The target is an HMA domain-containing protein from the Asgard group.

Target sequence: MTKKIQLEISGMSCNGCAASIGRALNQLEGIKEAEASYPKGSVTITFNEKTVSKEKIIETIEGLGYGVKRRNNLLRR

Starting nanobody, numbered sequentially along the chain: QVQLQESGGGLVQAGGSLRLSCAASGNIDSDNTRGWYRQAPGKEREFVAGINPDGITNYADSVKGRFTISRDNAKNTVYLQMNSLKPEDTAVYYCAVFLRIENREGDFKRYWGQGTQVTVSS

Predicted starting complex, target first:
């Protein structure tokens, strides 16, 4: 089943950072499309959830040294 | 196989400083990302700071400007300098290392330390 999510990223300070995130995610098995946006500070991922998990996607981003902001932040700051 | 040993936690008054250390055992080169996370009672573990192999650092908004992550590759050790501590910084702090699985770019296994308690009293 294909799913599309958007994750907010801390530490993405340039277009090169966005390109690195996109490259790493697009190499994972199960990723159909990953597009990181430096102006937005986010990455949009379309993936086969039977092949790759949301947790694996987050682990990949954090493994590159970026932070992933949780959507469940109660203060929404 | 990989072991992380945290140290430097303790009790400190608000406004004070602590420096956490996390030594990694084994022959681990500098081509890995290291991070600090924390977990307060009743809350989920949250990202605090990270440093990648290129030296790029990232911080949670709640600690930016007060905490500094750094690394000493010769000692396989990562540090978290915590200044201007507040009671809300009270948590168990965990260090993490991300090791590549095989030769796949972007495929990591995250390993956790046992945690060190930081308590900030007012």
């Amino acid at each position: 089943m294909t799913k599309k999510i958007q994750l907010e990223i801390s530490g993405m300070s340039c277009n090169g950072c966005a390109a690195s995130i996109g490259r790493a995610l697009n190499q994972l098995e199960g990723i159909k499309e990953a597009e990181a946006s430096y102006p937005k500070g986010s990455v949009t991922i379309t993936f086969n959830e039977k092949t790759v998990s949301k947790e694996k996607i987050i682990e990949t981003i954090e493994g590159l040294g970026y932070g992933v902001k949780r959507r469940n932040n109660l203060l929404r700051r | 196989q990989v072991q992380l040993q945290e140290s430097g936690g303790g009790l400190v008054q608000a406004g004070g400083s602590l420096r956490l250390s996390c030594a990694a055992s084994g022959n681990i080169d500098s081509d890995n990302t290291r991070g600090w996370y924390r977990q307060a009672p009743g809350k989920e573990r949250e990202f605090v700071a990270g440093i990648n192999p290129d030296g790029i650092t990232n911080y949670a908004d709640s600690v930016k400007g007060r905490f500094t992550i750094s690394r000493d590759n010769a000692k396989n050790t990562v540090y978290l300098q915590m200044n201007s501590l507040k009671p809300e910084d009270t948590a168990v702090y965990y260090c993490a290392v991300f090791l590549r699985i095989e030769n796949r770019e972007g495929d990591f296994k995250r390993y956790w330390g046992q945690g060190t308690q930081v308590t900030v009293s007012s």

All structures and binding outcomes here are computed predictions, not measurements.

## Design 1

Binder N52 grazes target L64 and G65, while binder F98 rests against target E59, E62 and G63. Does predicted binding fall after N52→L + F98→S?

Prediction: Yes, it falls, and the starting nanobody remains the reference, the best design so far. No reliable pose emerges, but serine probably leaves a gap where the ring covered the target helix.

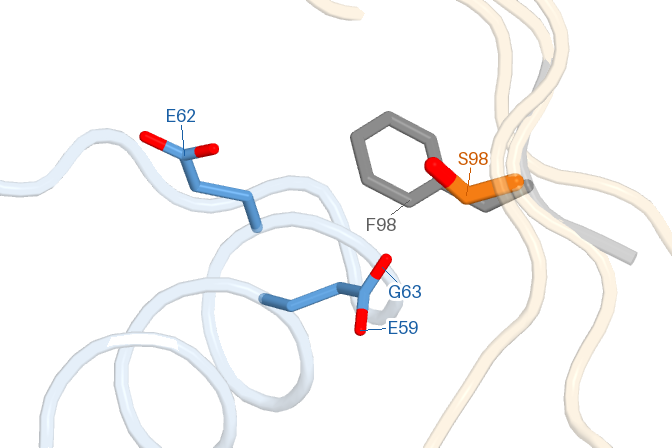
F98→S overlaid on the reference pose, with the old side chain gray, the new one orange and target E59, E62 and G63 blue. These views use one predicted model apiece and draw its polar contacts as dashes; the text follows the consensus of the predictions, so the two can differ.

## Design 2

In CDR2, N58 touches target G11 and Y66 and hydrogen-bonds to the G65 backbone; binder Y59 skims target S10. Does N58→Y + Y59→W improve or worsen modelled binding?

Prediction: It worsens it, and the reference stays. The pose is uncertain; two enlarged side chains may crowd the target's loops.

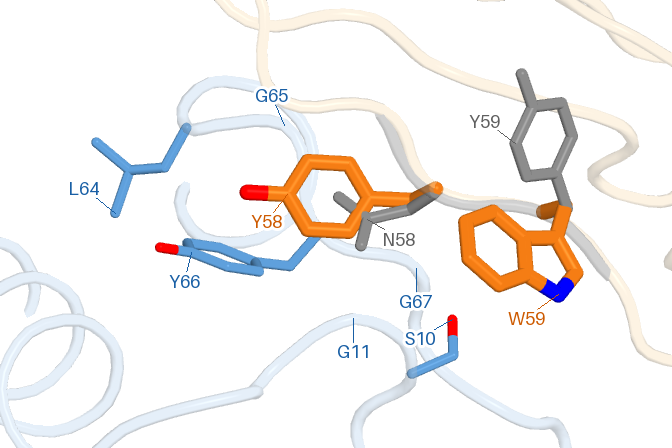
N58→Y + Y59→W on the reference pose, beside target S10, G11, G65 and Y66.

## Design 3

In CDR3, F108 lies against target T60, G63 and L64, and binder R110 forms a salt bridge with target E62. Is F108→W + R110→M tolerated without loss of predicted affinity?

Prediction: No, affinity is expected to drop. The new contacts are unresolved, but methionine cannot keep the charge pair, and tryptophan may be too bulky.

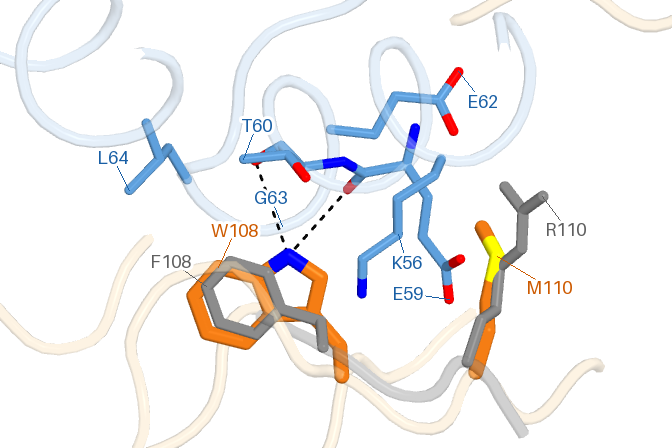
F108→W + R110→M beside target T60, E62, G63 and L64.

## Design 4

Binder N52 brushes target L64 and G65, as binder E105 does target Q27. Does modelled binding weaken after N52→W + E105→Q?

Prediction: Yes, it weakens. The binder cannot be placed with confidence, perhaps because position 52 lacks room for tryptophan.

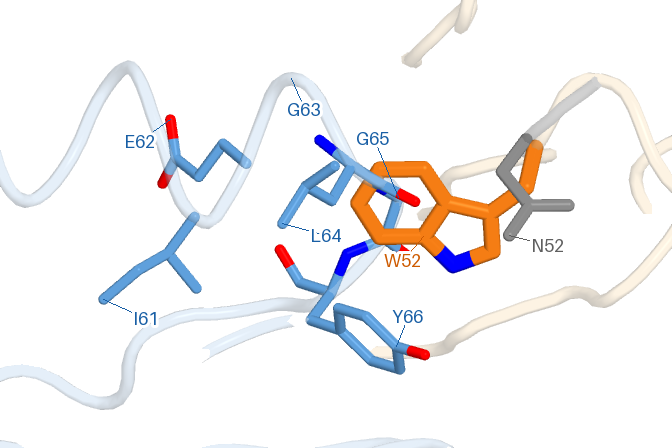
N52→W on the reference pose, near target L64 and G65.

## Design 5

In CDR1, T33 hydrogen-bonds to the backbone of target G63, a residue that binder F108 also covers. Does T33→V + F108→Q help or harm predicted binding?

Prediction: It harms it, leaving no dependable pose. Valine keeps threonine's shape without its hydroxyl, and glutamine lacks a flat nonpolar face, so either could be responsible.

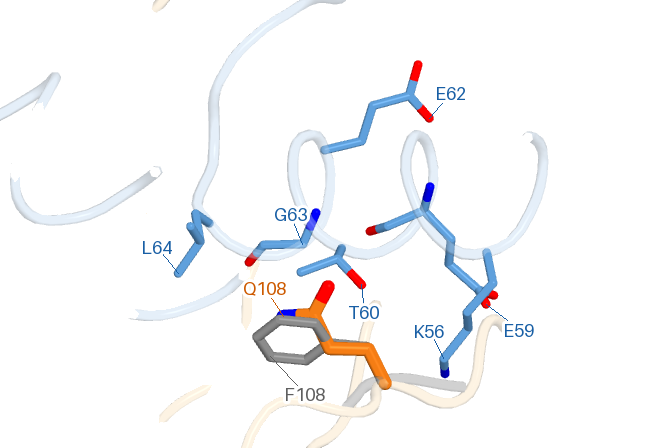
F108→Q on the reference pose, near target T60, G63 and L64.

## Design 6

Binder T33 sits against target G63, and binder D107 against target K56. Does predicted affinity survive T33→Q + D107→L intact?

Prediction: No, it declines, and the pose is unsettled. Glutamine may be too long to reproduce threonine's hydrogen bond, while leucine removes a negative charge beside the lysine.

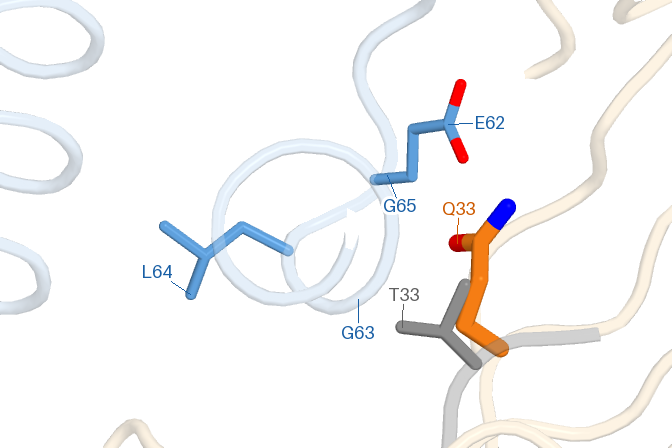
T33→Q beside target E62, G63 and L64.

## Design 7

Binder N52 lightly touches target L64 and G65. Target K56 meets binder D107 and, marginally, binder I101. Does computed binding go down after N52→F + I101→D + D107→N?

Prediction: Yes, it goes down. Bulk at 52 is again a suspect, though three substitutions and no trustworthy pose leave the cause open.

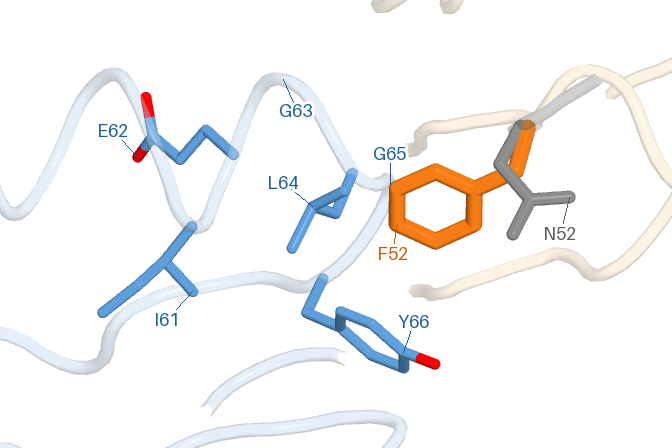
N52→F on the reference pose, near target L64, G65 and Y66.

## Design 8

Binder D107 contacts target K56, while binder R110 pairs with target E62. Is predicted binding better or worse with D107→N + R110→Y?

Prediction: It is worse, with no clear binding geometry. Both substitutions remove charges that complement the target, and the salt bridge is plausibly the greater loss.

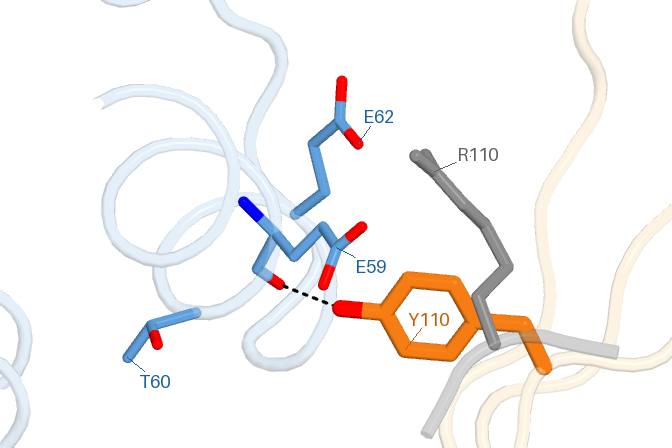
R110→Y beside target E59, T60 and E62.

## Design 9

Binder N58 hydrogen-bonds to the target's G65 backbone, and binder K109 just reaches target E59. Is N58→V + K109→G tolerated at no cost in modelled affinity?

Prediction: No, modelled affinity is lower. The contacts are uncertain, but valine's side chain cannot hydrogen-bond, and glycine may loosen CDR3.

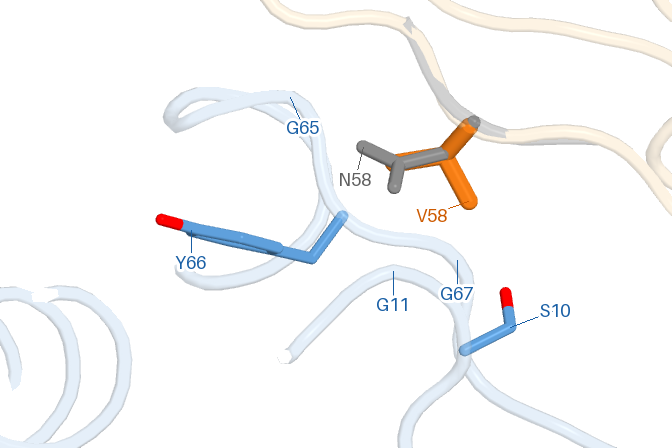
N58→V on the reference pose, near target G11, G65 and Y66.

## Design 10

Binder Y59 skims target S10, and the backbone of binder G106 hydrogen-bonds to target T60. Does predicted binding drop after Y59→F + G106→V?

Prediction: No, it stays about level, so the starting reference is kept. Binder F59 remains peripheral, while V106 trades the hydrogen bond for packing against target A24 and Q27. Framework E44 loses its salt bridge to target R70, so gains and losses may cancel.

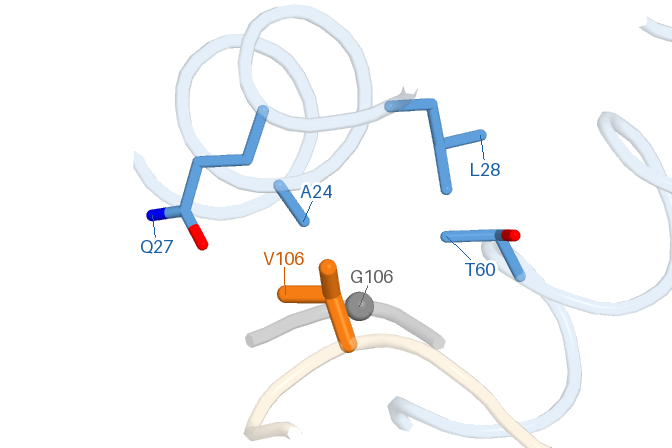
G106→V beside target A24, Q27 and T60.

## Design 11

Binder N58 lies against target G11 and Y66, and binder F108 against target T60, G63 and L64. Does N58→L + F108→H strengthen or weaken computed binding?

Prediction: It weakens it, and no convincing pose results. Leucine removes a hydrogen-bonding group, while histidine may be too small and polar to replace phenylalanine.

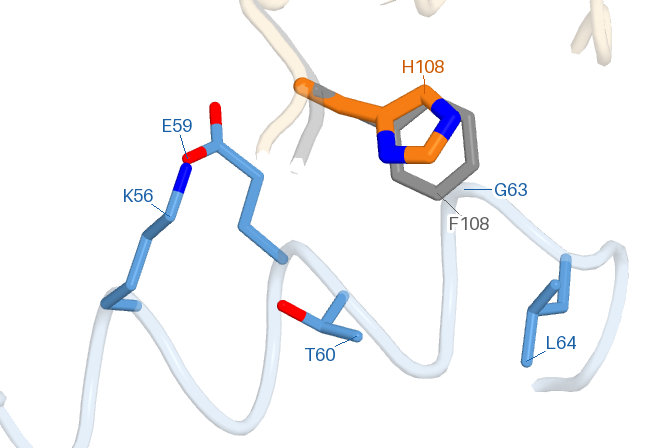
F108→H on the reference pose, near target T60, G63 and L64.

## Design 12

Binder G106 meets target T60 through its backbone, and binder D107 leans on target K56. Can the binder accept G106→Y + D107→Y without losing predicted affinity?

Prediction: Yes, and predicted affinity even improves, making this the reference. Binder Y106 lies across target A24, Q27 and L64, while binder Y107 contacts target L28 and hydrogen-bonds to the E29 backbone. Together the rings probably bury enough extra surface to outweigh losing the bridge between binder E44 and target R70.

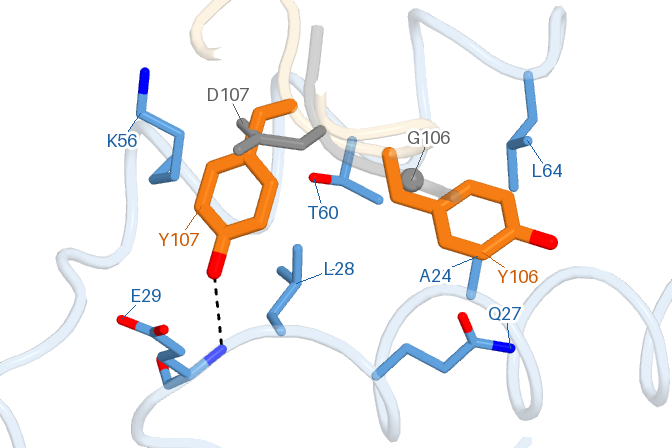
G106→Y + D107→Y beside target A24, Q27, L28, E29 and L64.

## Design 13

In the new reference, binder R104 forms a salt bridge with target E29, and binder F108 covers target G63. Does modelled binding decline after R104→D + F108→L?

Prediction: Yes, sharply, and the pair is discarded. No pose is reliable, but aspartate would likely repel target E29, and leucine may cover the glycine less well than a flat ring.

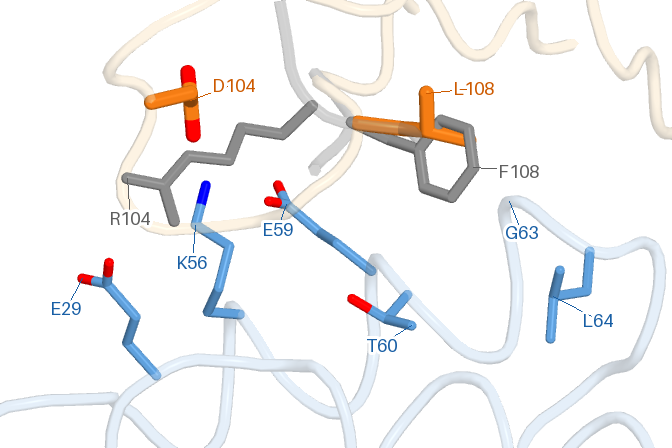
R104→D + F108→L on the reference pose, near target E29, T60 and G63.

## Design 14

Binder G50 in CDR2 grazes target G65, while binder F108 rests on target G63. Does G50→L + F108→D raise or lower predicted binding?

Prediction: It lowers it greatly, with the binder's placement unresolved. Leucine may not fit where glycine did, and aspartate would put a charge where nonpolar packing seems preferred.

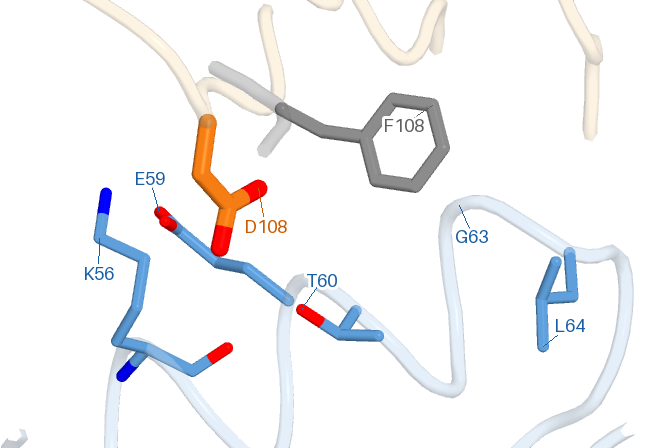
F108→D on the reference pose, near target E59, T60 and G63.

## Design 15

Binder N52 brushes target L64, and binder Y106 spans target A24, Q27 and L64. Is computed affinity preserved with N52→Y + Y106→T?

Prediction: No, a large loss is expected. Although the contacts are unknown, threonine probably cannot span both target helices, and another large residue at 52 may crowd the interface.

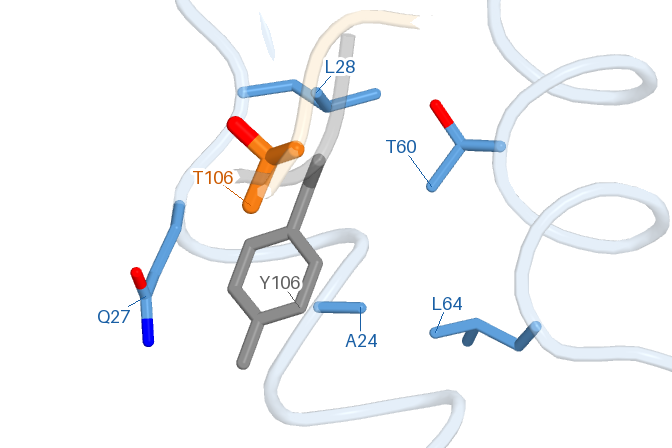
Y106→T on the reference pose, near target A24, Q27 and L64.

## Design 16

Binder N58 now touches target G11 and Y66, while binder E105 has no lasting contact. Does predicted binding go down after N58→H + E105→K?

Prediction: No, it goes up instead, and both substitutions join the reference. Binder H58 nestles against target G11, G65 and Y66, hydrogen-bonding to Y66 and the G11 backbone. A compact polar ring may suit these loops better than tyrosine, valine or leucine, though the charge reversal at 105 could also contribute.

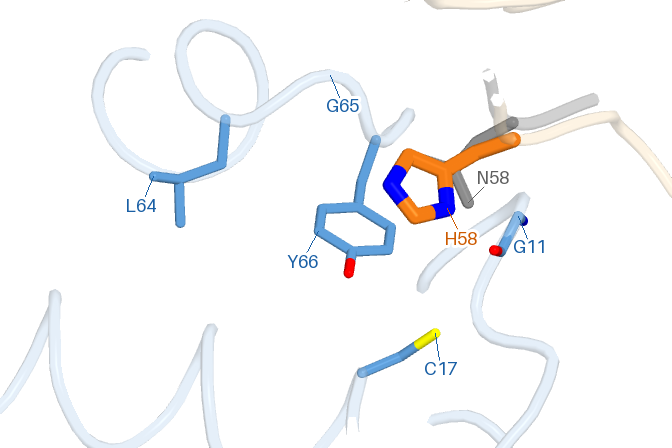
N58→H beside target G11, G65 and Y66.

## Design 17

Binder I56 in CDR2, like I101 and E102 in CDR3, makes no persistent target contact. Does I56→T + I101→V + E102→G improve or worsen modelled binding?

Prediction: It improves it, and all three are kept. None of the new residues holds a contact either. Binder N52 gains a hydrogen bond to the target's L64 backbone, while binder H58 loses both of its own. These contacts do not clearly explain the gain; the loops may settle differently.

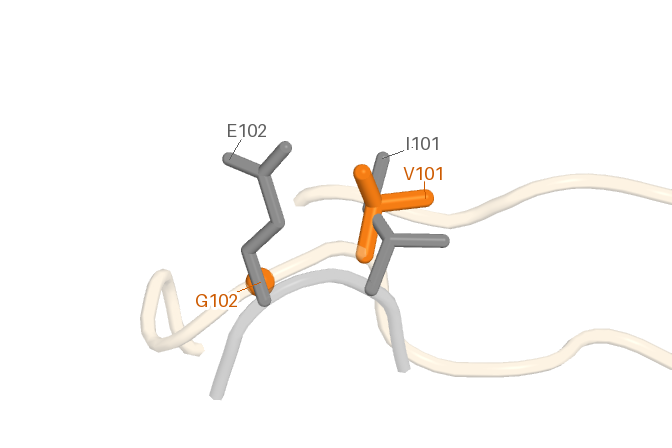
I101→V + E102→G, with no target residue near enough to show.

## What the predictions favor

Design 17 is the best overall, carrying I56→T + N58→H + I101→V + E102→G + E105→K + G106→Y + D107→Y. It is predicted to bind far better than the start, with moderate confidence in its interface.

Final sequence: QVQLQESGGGLVQAGGSLRLSCAASGNIDSDNTRGWYRQAPGKEREFVAGINPDGTTHYADSVKGRFTISRDNAKNTVYLQMNSLKPEDTAVYYCAVFLRVGNRKYYFKRYWGQGTQVTVSS

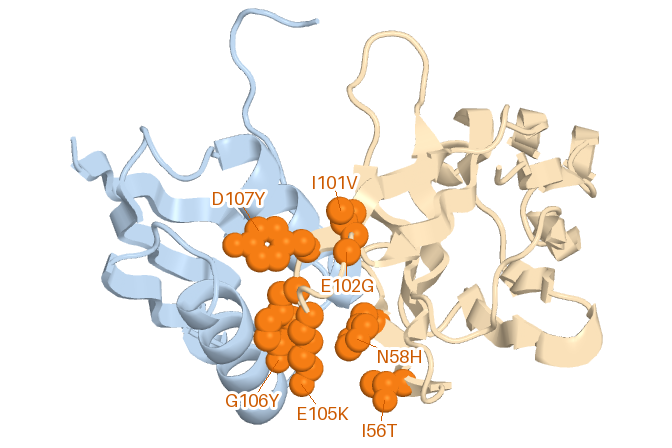
The final complex, with the target pale blue, the binder pale orange and side chains that differ from the start as orange spheres.

The predictions favor covering the target helix around G63, where the absence of a side chain exposes the backbone. Binder F98 and F108 supply flat rings there, and T33 a short hydrogen-bonding group. Tyrosines at binder 106 and 107 extend the interface to target A24 and Q27 through E29. Positive side chains complement nearby glutamates: binder R104 pairs with target E29, and binder R110 with target E62. Along the target's L64 to G67 stretch, the models favor compact polar residues, binder N52 and H58, alongside framework F47.

The predictions argue against bulky residues at binder 50 and 52, aliphatic residues or tyrosine at 58, shrinking Y106, and replacing T33, F98, F108 or either arginine. Because every design combines substitutions, each of these preferences remains an inference.